# Side-chain replacements in a nanobody against bacterial diacylglycerol kinase

The starting design is a 115-residue nanobody modelled against a bacterial diacylglycerol kinase. Both chains are numbered sequentially, without an antibody numbering scheme.

Target: MSEFEQATVVASRGDGTYDAAIVEGWDIAGNANGGYLIALAARAMTDAVERPPLSITAHYLSPGKVGPVTIDVDVVRAGRRMAVVRSTVASPEHGPVMALLGTFADQPAPEDAGPSVIAAAPPELPPIEQCVPAGPPVGMNDSGFGQRVVCSYHPDDTGFRSGNPTGTAVMRGWFEFADGTDVDAFGLLVALDAFAPVCFNREEFPPSWAPTLELTAHVRESPAPGPLRCVFRSRFIQNGMFEEDGEIWDSRGVLVAQSRQLALIPKPA

Starting nanobody: QVQLQESGGGLVQAGGSLRLSCAVSGITFSDLTLYWYRQAPGKQRELVAIILFNGATVYADSAKGRFTISRDNTKNTVYLQMDNLKPEDTAVYYCNAVRGLDNYWGQGTQVTVSS

This is the structural model for those sequences.
Amino acid sequence: MSEFEQATVVASRGDGTYDAAIVEGWDIAGNANGGYLIALAARAMTDAVERPPLSITAHYLSPGKVGPVTIDVDVVRAGRRMAVVRSTVASPEHGPVMALLGTFADQPAPEDAGPSVIAAAPPELPPIEQCVPAGPPVGMNDSGFGQRVVCSYHPDDTGFRSGNPTGTAVMRGWFEFADGTDVDAFGLLVALDAFAPVCFNREEFPPSWAPTLELTAHVRESPAPGPLRCVFRSRFIQNGMFEEDGEIWDSRGVLVAQSRQLALIPKPA
Amino acid sequence: QVQLQESGGGLVQAGGSLRLSCAVSGITFSDLTLYWYRQAPGKQRELVAIILFNGATVYADSAKGRFTISRDNTKNTVYLQMDNLKPEDTAVYYCNAVRGLDNYWGQGTQVTVSS
Repeated sequence: MSEFEQATVVASRGDGTYDAAIVEGWDIAGNANGGYLIALAARAMTDAVERPPLSITAHYLSPGKVGPVTIDVDVVRAGRRMAVVRSTVASPEHGPVMALLGTFADQPAPEDAGPSVIAAAPPELPPIEQCVPAGPPVGMNDSGFGQRVVCSYHPDDTGFRSGNPTGTAVMRGWFEFADGTDVDAFGLLVALDAFAPVCFNREEFPPSWAPTLELTAHVRESPAPGPLRCVFRSRFIQNGMFEEDGEIWDSRGVLVAQSRQLALIPKPA
Repeated sequence: QVQLQESGGGLVQAGGSLRLSCAVSGITFSDLTLYWYRQAPGKQRELVAIILFNGATVYADSAKGRFTISRDNTKNTVYLQMDNLKPEDTAVYYCNAVRGLDNYWGQGTQVTVSS
């Protein structure tokens, strides 16, 4: 089993509840990565309906601390192709962590897919070896979320790391799991929340904690093997909040995931 | 009344082995997901290993390849086999049992690894 598969193990109790844990190494200073939490819950939701995620909305209730969680799963409606599922992740020690609602469905067979219109293209990126990896923080060898994923940023988008924000709230890059595991539908949920907040490339928003309130993810296709092309952008920063939209494209140039989140702007230092 | 009783701690030379036990009473053991945590002086408590009620196991990076969690539902006991012990494994080890939102802790057992 890959590191990601091990970190997202769930066990059904047979009554719509699941035992799970927030695992060390998928956190940032003891607080679980938001995409990892969504993926953990999605494992249980998929188990309950035997269908992969298509669309998930998650509301973050409190920081996810390393340790045990219970995942409650309620099948709201199960049709022939699609199921609507809601879920809550809760810690016995720290209370509710996340509330989710999603639609779960198999991808249609190619002959049943109907016409396609793709009015966008993958982001232009240098080869991954010419991009700037944002692995573990400089000078640290410790475990943590940065040891599990590698986001390799377009060289022009890294100004936020050196105190020279680019002036545009956009970040492009490659996503991969550090252990070389291929990204699946659950891994896309991690990838959608793996990059730094794009607002950090604006002078008004120096890097600091920028908590997500809500993230909606759409899983559009199963990714082909290989690193994923990602682009994230914010266009509307107002009233102490920002949206961030994401697109993920696979090695075939196929759109495999989309997201939108609403987050609080980082607090001044 | 639910009780968790750890045993098997002690002093051991680096490279040695210990087997910790945690006996559980007052609750249906087969329903529990069981955890081993440890806490060194002045440090935060950290997770070491998990065994889910269905027998699936998860390990912290520091424990992988050296520690093995297991359970015996007939004895209502969870174990931590610790091999190739290092001085940095010195800590109080705690048993933790969870069912849904019910959360039970033992009082801990000291493990000391000398160089």

The nanobody's CDR1 and CDR2 sit against the target's A11–R13 loop and the strand carrying D19, while CDR3 reaches target P68, T70, A90 and P92. The framework also takes part, with L47 against target V66 and D61 forming a salt bridge to target R148.

All structures and binding outcomes here are computer predictions, not measurements. Each mutant is made from, and compared with, the best design so far, called the working design. Replacements always refer to the nanobody.

## 1. F53->H, A56->Y and L101->F

In CDR2, F53 lies against target A11, S12, R13 and D19, and A56 grazes target V9. In CDR3, L101 meets target A90 and P92. Predicted binding is much weaker, so the starting sequence remains the working design. The mutant has no reliable placement, and no single replacement can be blamed.

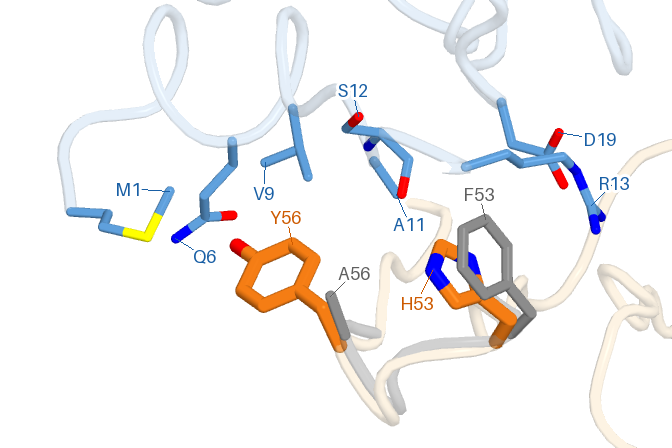
F53->H and A56->Y overlaid on the earlier pose near target V9, A11 and R13, with old side chains gray, new ones orange and target residues blue. Here and below, any dashes link polar atoms that lie close in one sampled model; some don't hold up in repeat predictions, and the text doesn't count them.

## 2. T33->H and V58->I

T33 in CDR1 hydrogen-bonds to target D19, and V58 in CDR2 touches target V23. The mutant is predicted to bind far worse and is dropped. Its pose is uncertain, but histidine may be too bulky to reproduce the short hydroxyl contact.

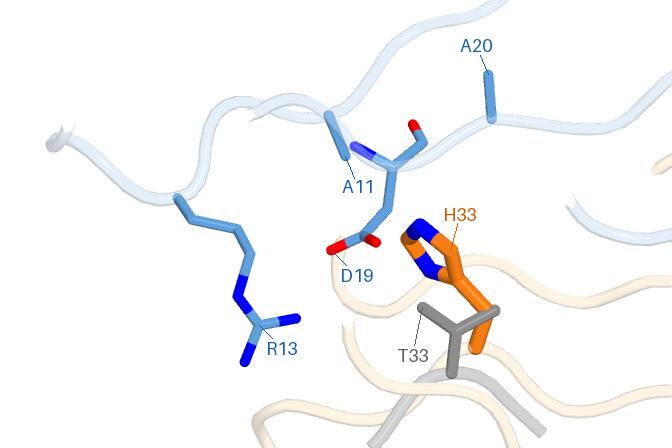
T33->H near target R13 and D19.

## 3. F53->S and V58->I

F53 covers the target's A11–R13 loop and D19, while V58 rests against target V23. Computed binding goes down, and the working design stands. No dependable pose emerges, though serine would plausibly leave bare much of the surface the ring covers.

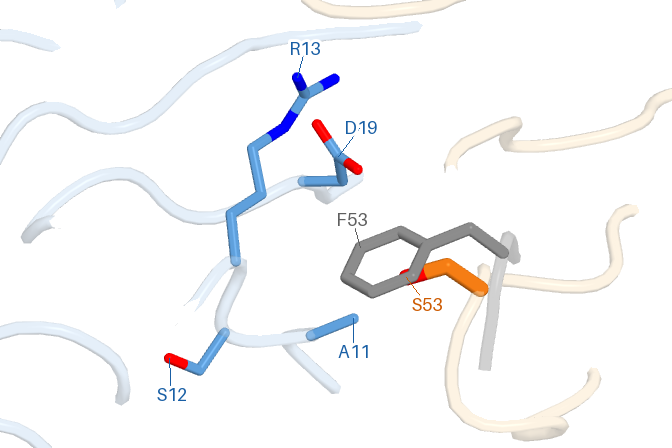
F53->S beside target A11, S12, R13 and D19.

## 4. D31->G and R99->G

The backbone of D31 in CDR1 hydrogen-bonds to target R13, which R99 in CDR3 only brushes. Predicted affinity falls sharply, and neither replacement is kept. The model cannot place this mutant with confidence. Glycine retains the backbone groups, so added flexibility or the loss of aspartate's charge near the target arginine may be responsible.

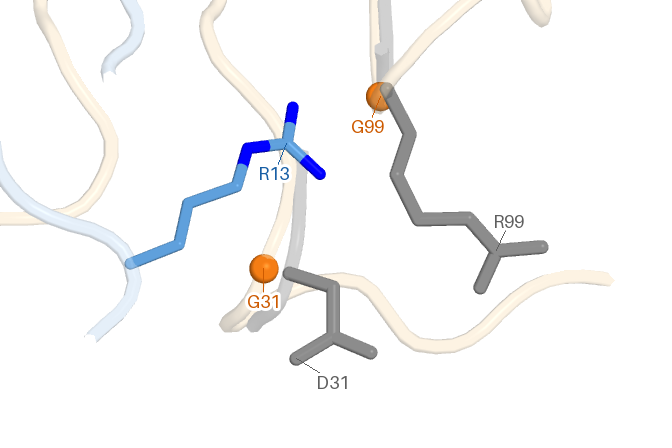
D31->G and R99->G around target R13.

## 5. L32->Q and T33->R

Within CDR1, L32 makes marginal contact with target R13, and T33 bonds to target D19. The pair is predicted to be highly damaging and is discarded. Arginine could in principle pair with D19, yet no settled pose results. As with histidine, there may be too little room.

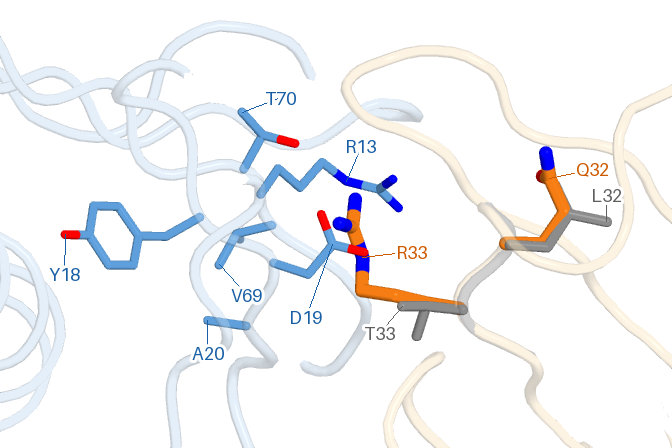
L32->Q and T33->R overlaid on the earlier pose near target R13 and D19.

## 6. Y35->R and L52->Y

Y35 in CDR1 leans on target P68, and L52 in CDR2 on target A11. Predicted binding is far weaker, leaving the working design unchanged. The pose is unreliable. Both replacements bring polar groups toward nonpolar target residues, which may be costly.

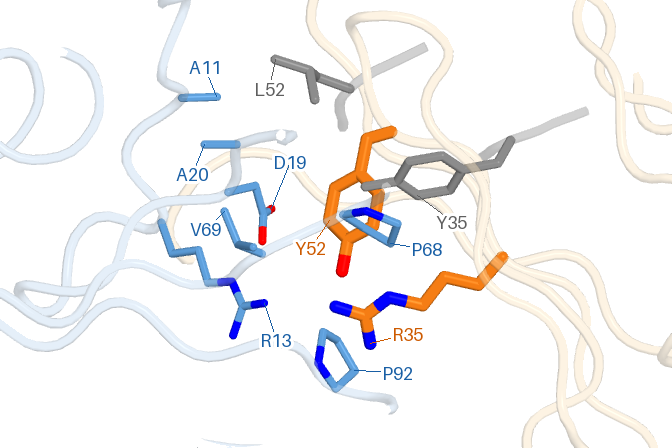
Y35->R and L52->Y near target P68, A11 and D19.

## 7. L32->V, L101->Y and N103->R

L32 skims target R13. In CDR3, L101 contacts target A90 and P92, and N103 also meets P92. This mutant is predicted to bind worse and is set aside. Its placement is doubtful, so crowding around P92 by the larger side chains is only a possibility.

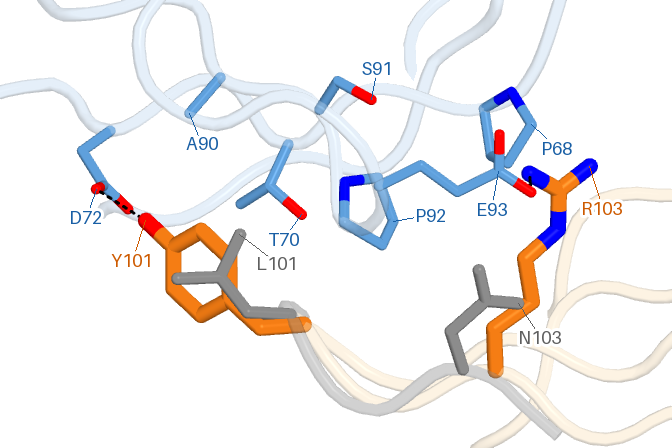
L101->Y and N103->R near target A90, P92 and E93.

## 8. D31->T, L101->F and N103->D

D31 holds target R13 through its backbone, while L101 and N103 share target P92. Computed binding drops steeply, and the mutant is not retained. There is no trustworthy pose to inspect. Aromatics at 101 fare poorly in every combination tried, although other replacements always accompany them.

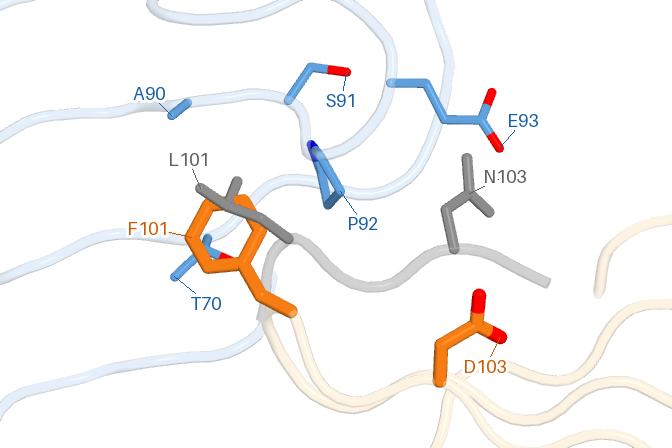
L101->F and N103->D near target A90, P92 and E93.

## 9. D31->Q, F53->K and V98->F

D31 and F53 both contact target R13, and V98 in CDR3 sits against target P68. Predicted affinity falls a long way, so the working design stays. The complex is poorly defined. Lysine could be repelled by R13, and phenylalanine could overfill the space beside P68.

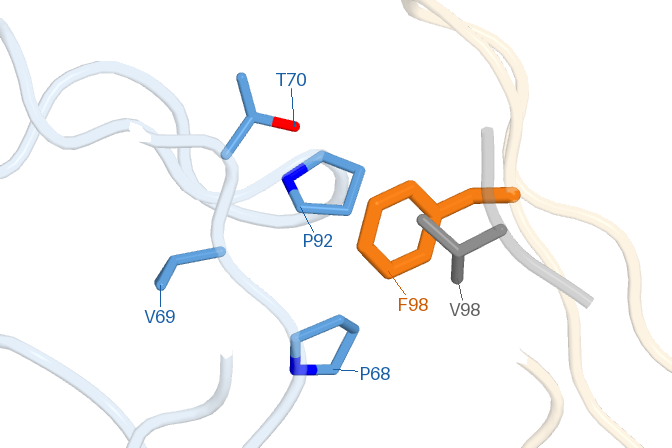
V98->F overlaid on the earlier pose near target P68, T70 and P92.

## 10. I50->L and V98->Y

I50 in CDR2 lightly touches target A21, and V98 adjoins target P68. The mutant is predicted to bind much worse and is rejected. It lacks a convincing pose, but another poor result with a ring at 98 suggests limited space there.

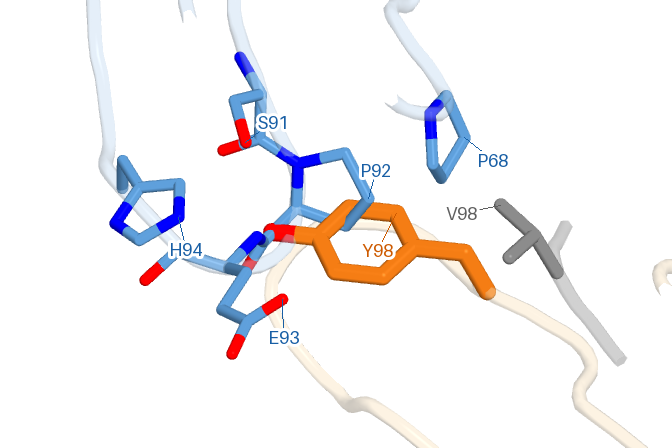
V98->Y near target P68 and P92.

## 11. L52->F and G100->R

L52 contacts target A11, and the backbone of G100 in CDR3 hydrogen-bonds to target T70. Predicted binding is much stronger, and this mutant becomes the working design.

F52 spreads over target V9, A11, D19 and A20. R100 gives up the T70 bond but lies along target R13, forms a salt bridge with target D15 and hydrogen-bonds to target T17. Nanobody V58 shifts from target V23 to V9. The ring probably fills a largely nonpolar patch better than leucine, while arginine reaches polar partners inaccessible to glycine. Their shares of the gain cannot be separated.

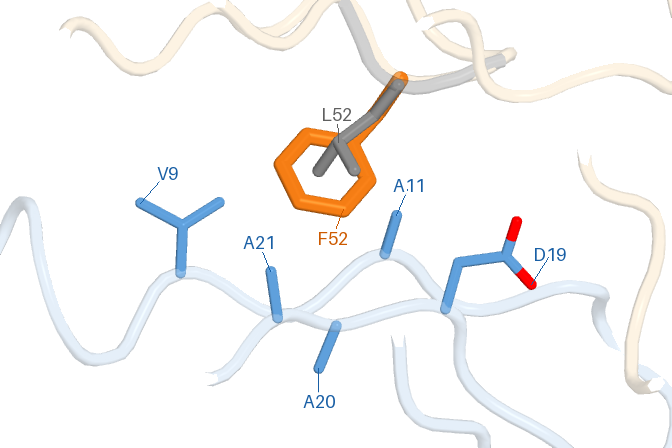
L52->F against target V9, A11, D19 and A20.

## 12. V58->I and N103->S

V58 now touches target V9, and N103 touches target P92. Predicted affinity rises, and both replacements are carried forward.

I58 reaches target V23, S103 keeps the P92 contact, and nanobody R100 now rests against target T17 and pairs with target D72. A smaller residue at 103 may let CDR3 settle differently. The result also suggests that the partners of V58->I caused the losses in mutants 2 and 3, although the background differs.

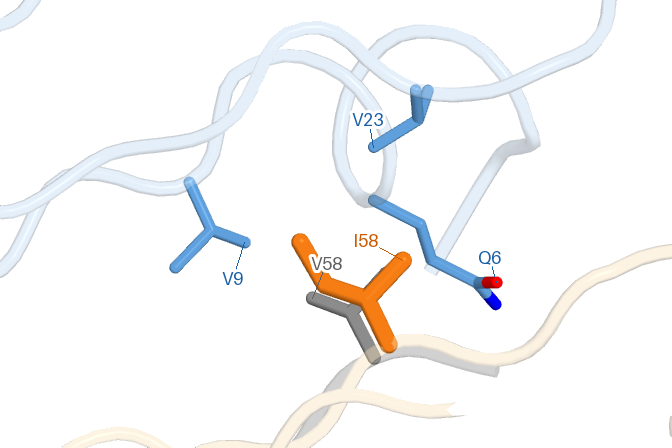
V58->I among target Q6, V9 and V23.

## 13. N54->P and R99->L

N54 in CDR2 grazes target A11, and R99 grazes target R13. The combination is predicted to be damaging and is not adopted.

P54 makes fuller contact with target A11, while L99 remains peripheral. However, nanobody R100 loses its packing against target T17 and its salt bridge to D72, and moves against target R13. Trading an opposite charge for a like one may outweigh the added contact.

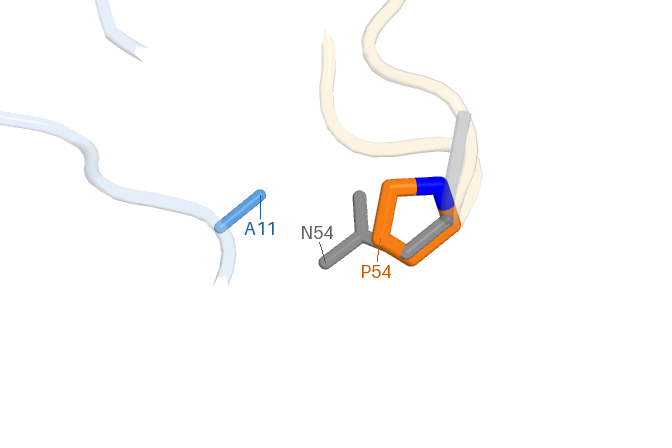
N54->P beside target A11.

## 14. F53->W, V98->P and R100->F

F53 covers the target's A11–R13 loop, V98 meets target P68, and R100 engages target T17 and D72. Computed binding goes down markedly, and the working design is retained. No firm pose is found. Phenylalanine cannot make arginine's polar bonds, proline may distort CDR3, and tryptophan may be too large.

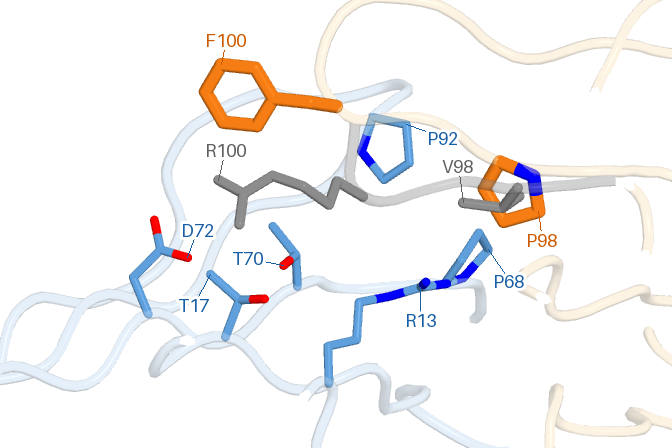
V98->P and R100->F overlaid on the earlier pose near target T17, P68 and D72.

## 15. T28->I, T33->S and I58->V

T28 in CDR1 has no persistent target contact, T33 bonds to target D19, and I58 touches target V23. The mutant is predicted to bind better and becomes the working design.

I28 still has no stable partner, S33 preserves the D19 hydrogen bond, and V58 returns to target V9. In the framework, the L47 backbone gains a hydrogen bond to target E24, K64 gains one to target Q6, and E46 loses its close like-charge approach to E24. A small shift in seating may explain the gain, but no replacement is isolated.

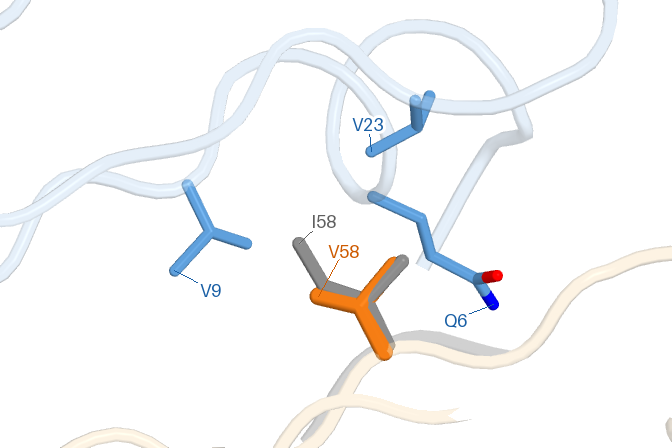
I58->V among target Q6, V9 and V23.

## 16. Y35->R and N54->V

Y35 rests against target P68, and N54 is just within reach of target A11. Predicted binding is considerably weaker, so neither replacement survives. The pose is again unresolved. Y35->R also occurs in mutant 6, suggesting that a flexible, charged chain substitutes poorly for a ring against proline.

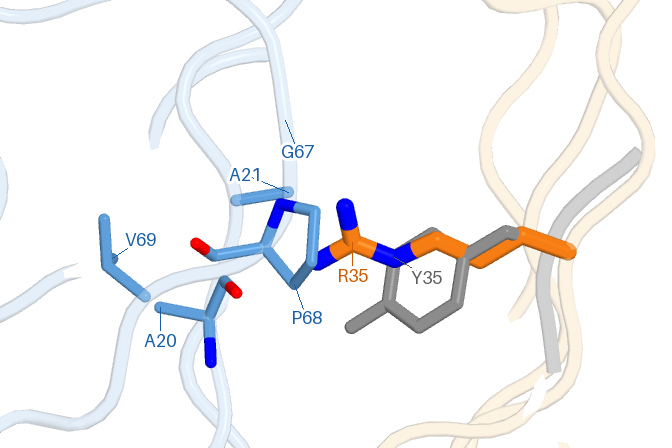
Y35->R overlaid on the earlier pose near target G67, P68 and V69.

## 17. S33->P, Y35->F and F53->V

S33 bonds to target D19, Y35 contacts target P68, and F53 spans the target's A11–R13 loop. Predicted affinity falls heavily, and the working design is kept. The mutant has no secure placement. Proline removes the hydroxyl that serves D19 and valine covers less surface, so the milder Y35->F cannot be judged separately.

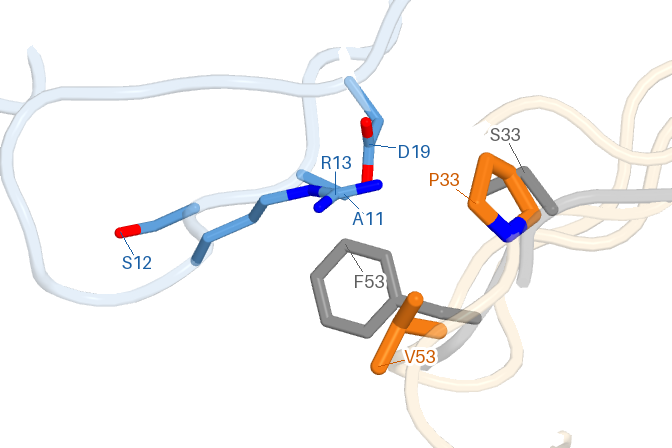
S33->P and F53->V near target A11, R13 and D19.

## What the target asks of a binder

The best design is mutant 15, predicted to bind far better than the start, with a confidently modelled interface. It carries T28->I, T33->S, L52->F, G100->R and N103->S.

Final nanobody: QVQLQESGGGLVQAGGSLRLSCAVSGIIFSDLSLYWYRQAPGKQRELVAIIFFNGATVYADSAKGRFTISRDNTKNTVYLQMDNLKPEDTAVYYCNAVRRLDSYWGQGTQVTVSS

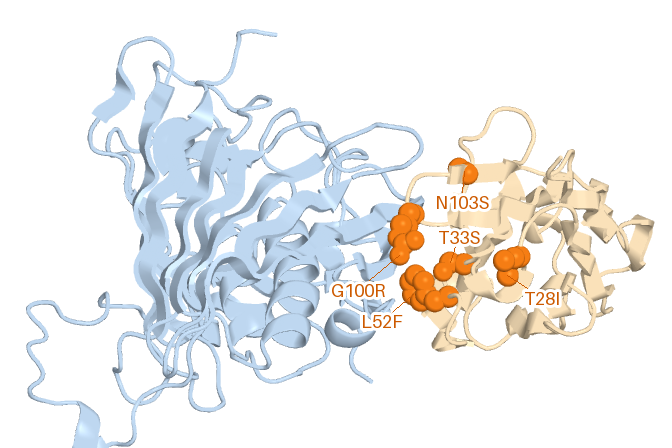
The final complex, with the target pale blue, the nanobody pale orange and side chains that differ from the start as orange spheres.

The predictions favor phenylalanines at nanobody positions 52 and 53, covering target V9, the A11–R13 loop, D19 and A20. Beside them, a small hydroxyl residue at 33 bonds to target D19, and the D31 backbone holds target R13. Y35 and a compact V98 meet target P68, while L101 and a small residue at 103 meet target P92.

At the margins, valine and isoleucine both serve at 58, and framework L47, D61 and K64 engage target E24, R148 and Q6, respectively. Arginine at 100 arrives with the large predicted gain, but its partners vary and none is evident in the final interface, so its role is less certain.

The predictions disfavor bulky residues at 33, arginine at 35, rings at 98 or 101, and every tested substitute for F53. Because these replacements come in combinations, they are cautions about each position, not proof against any one side chain.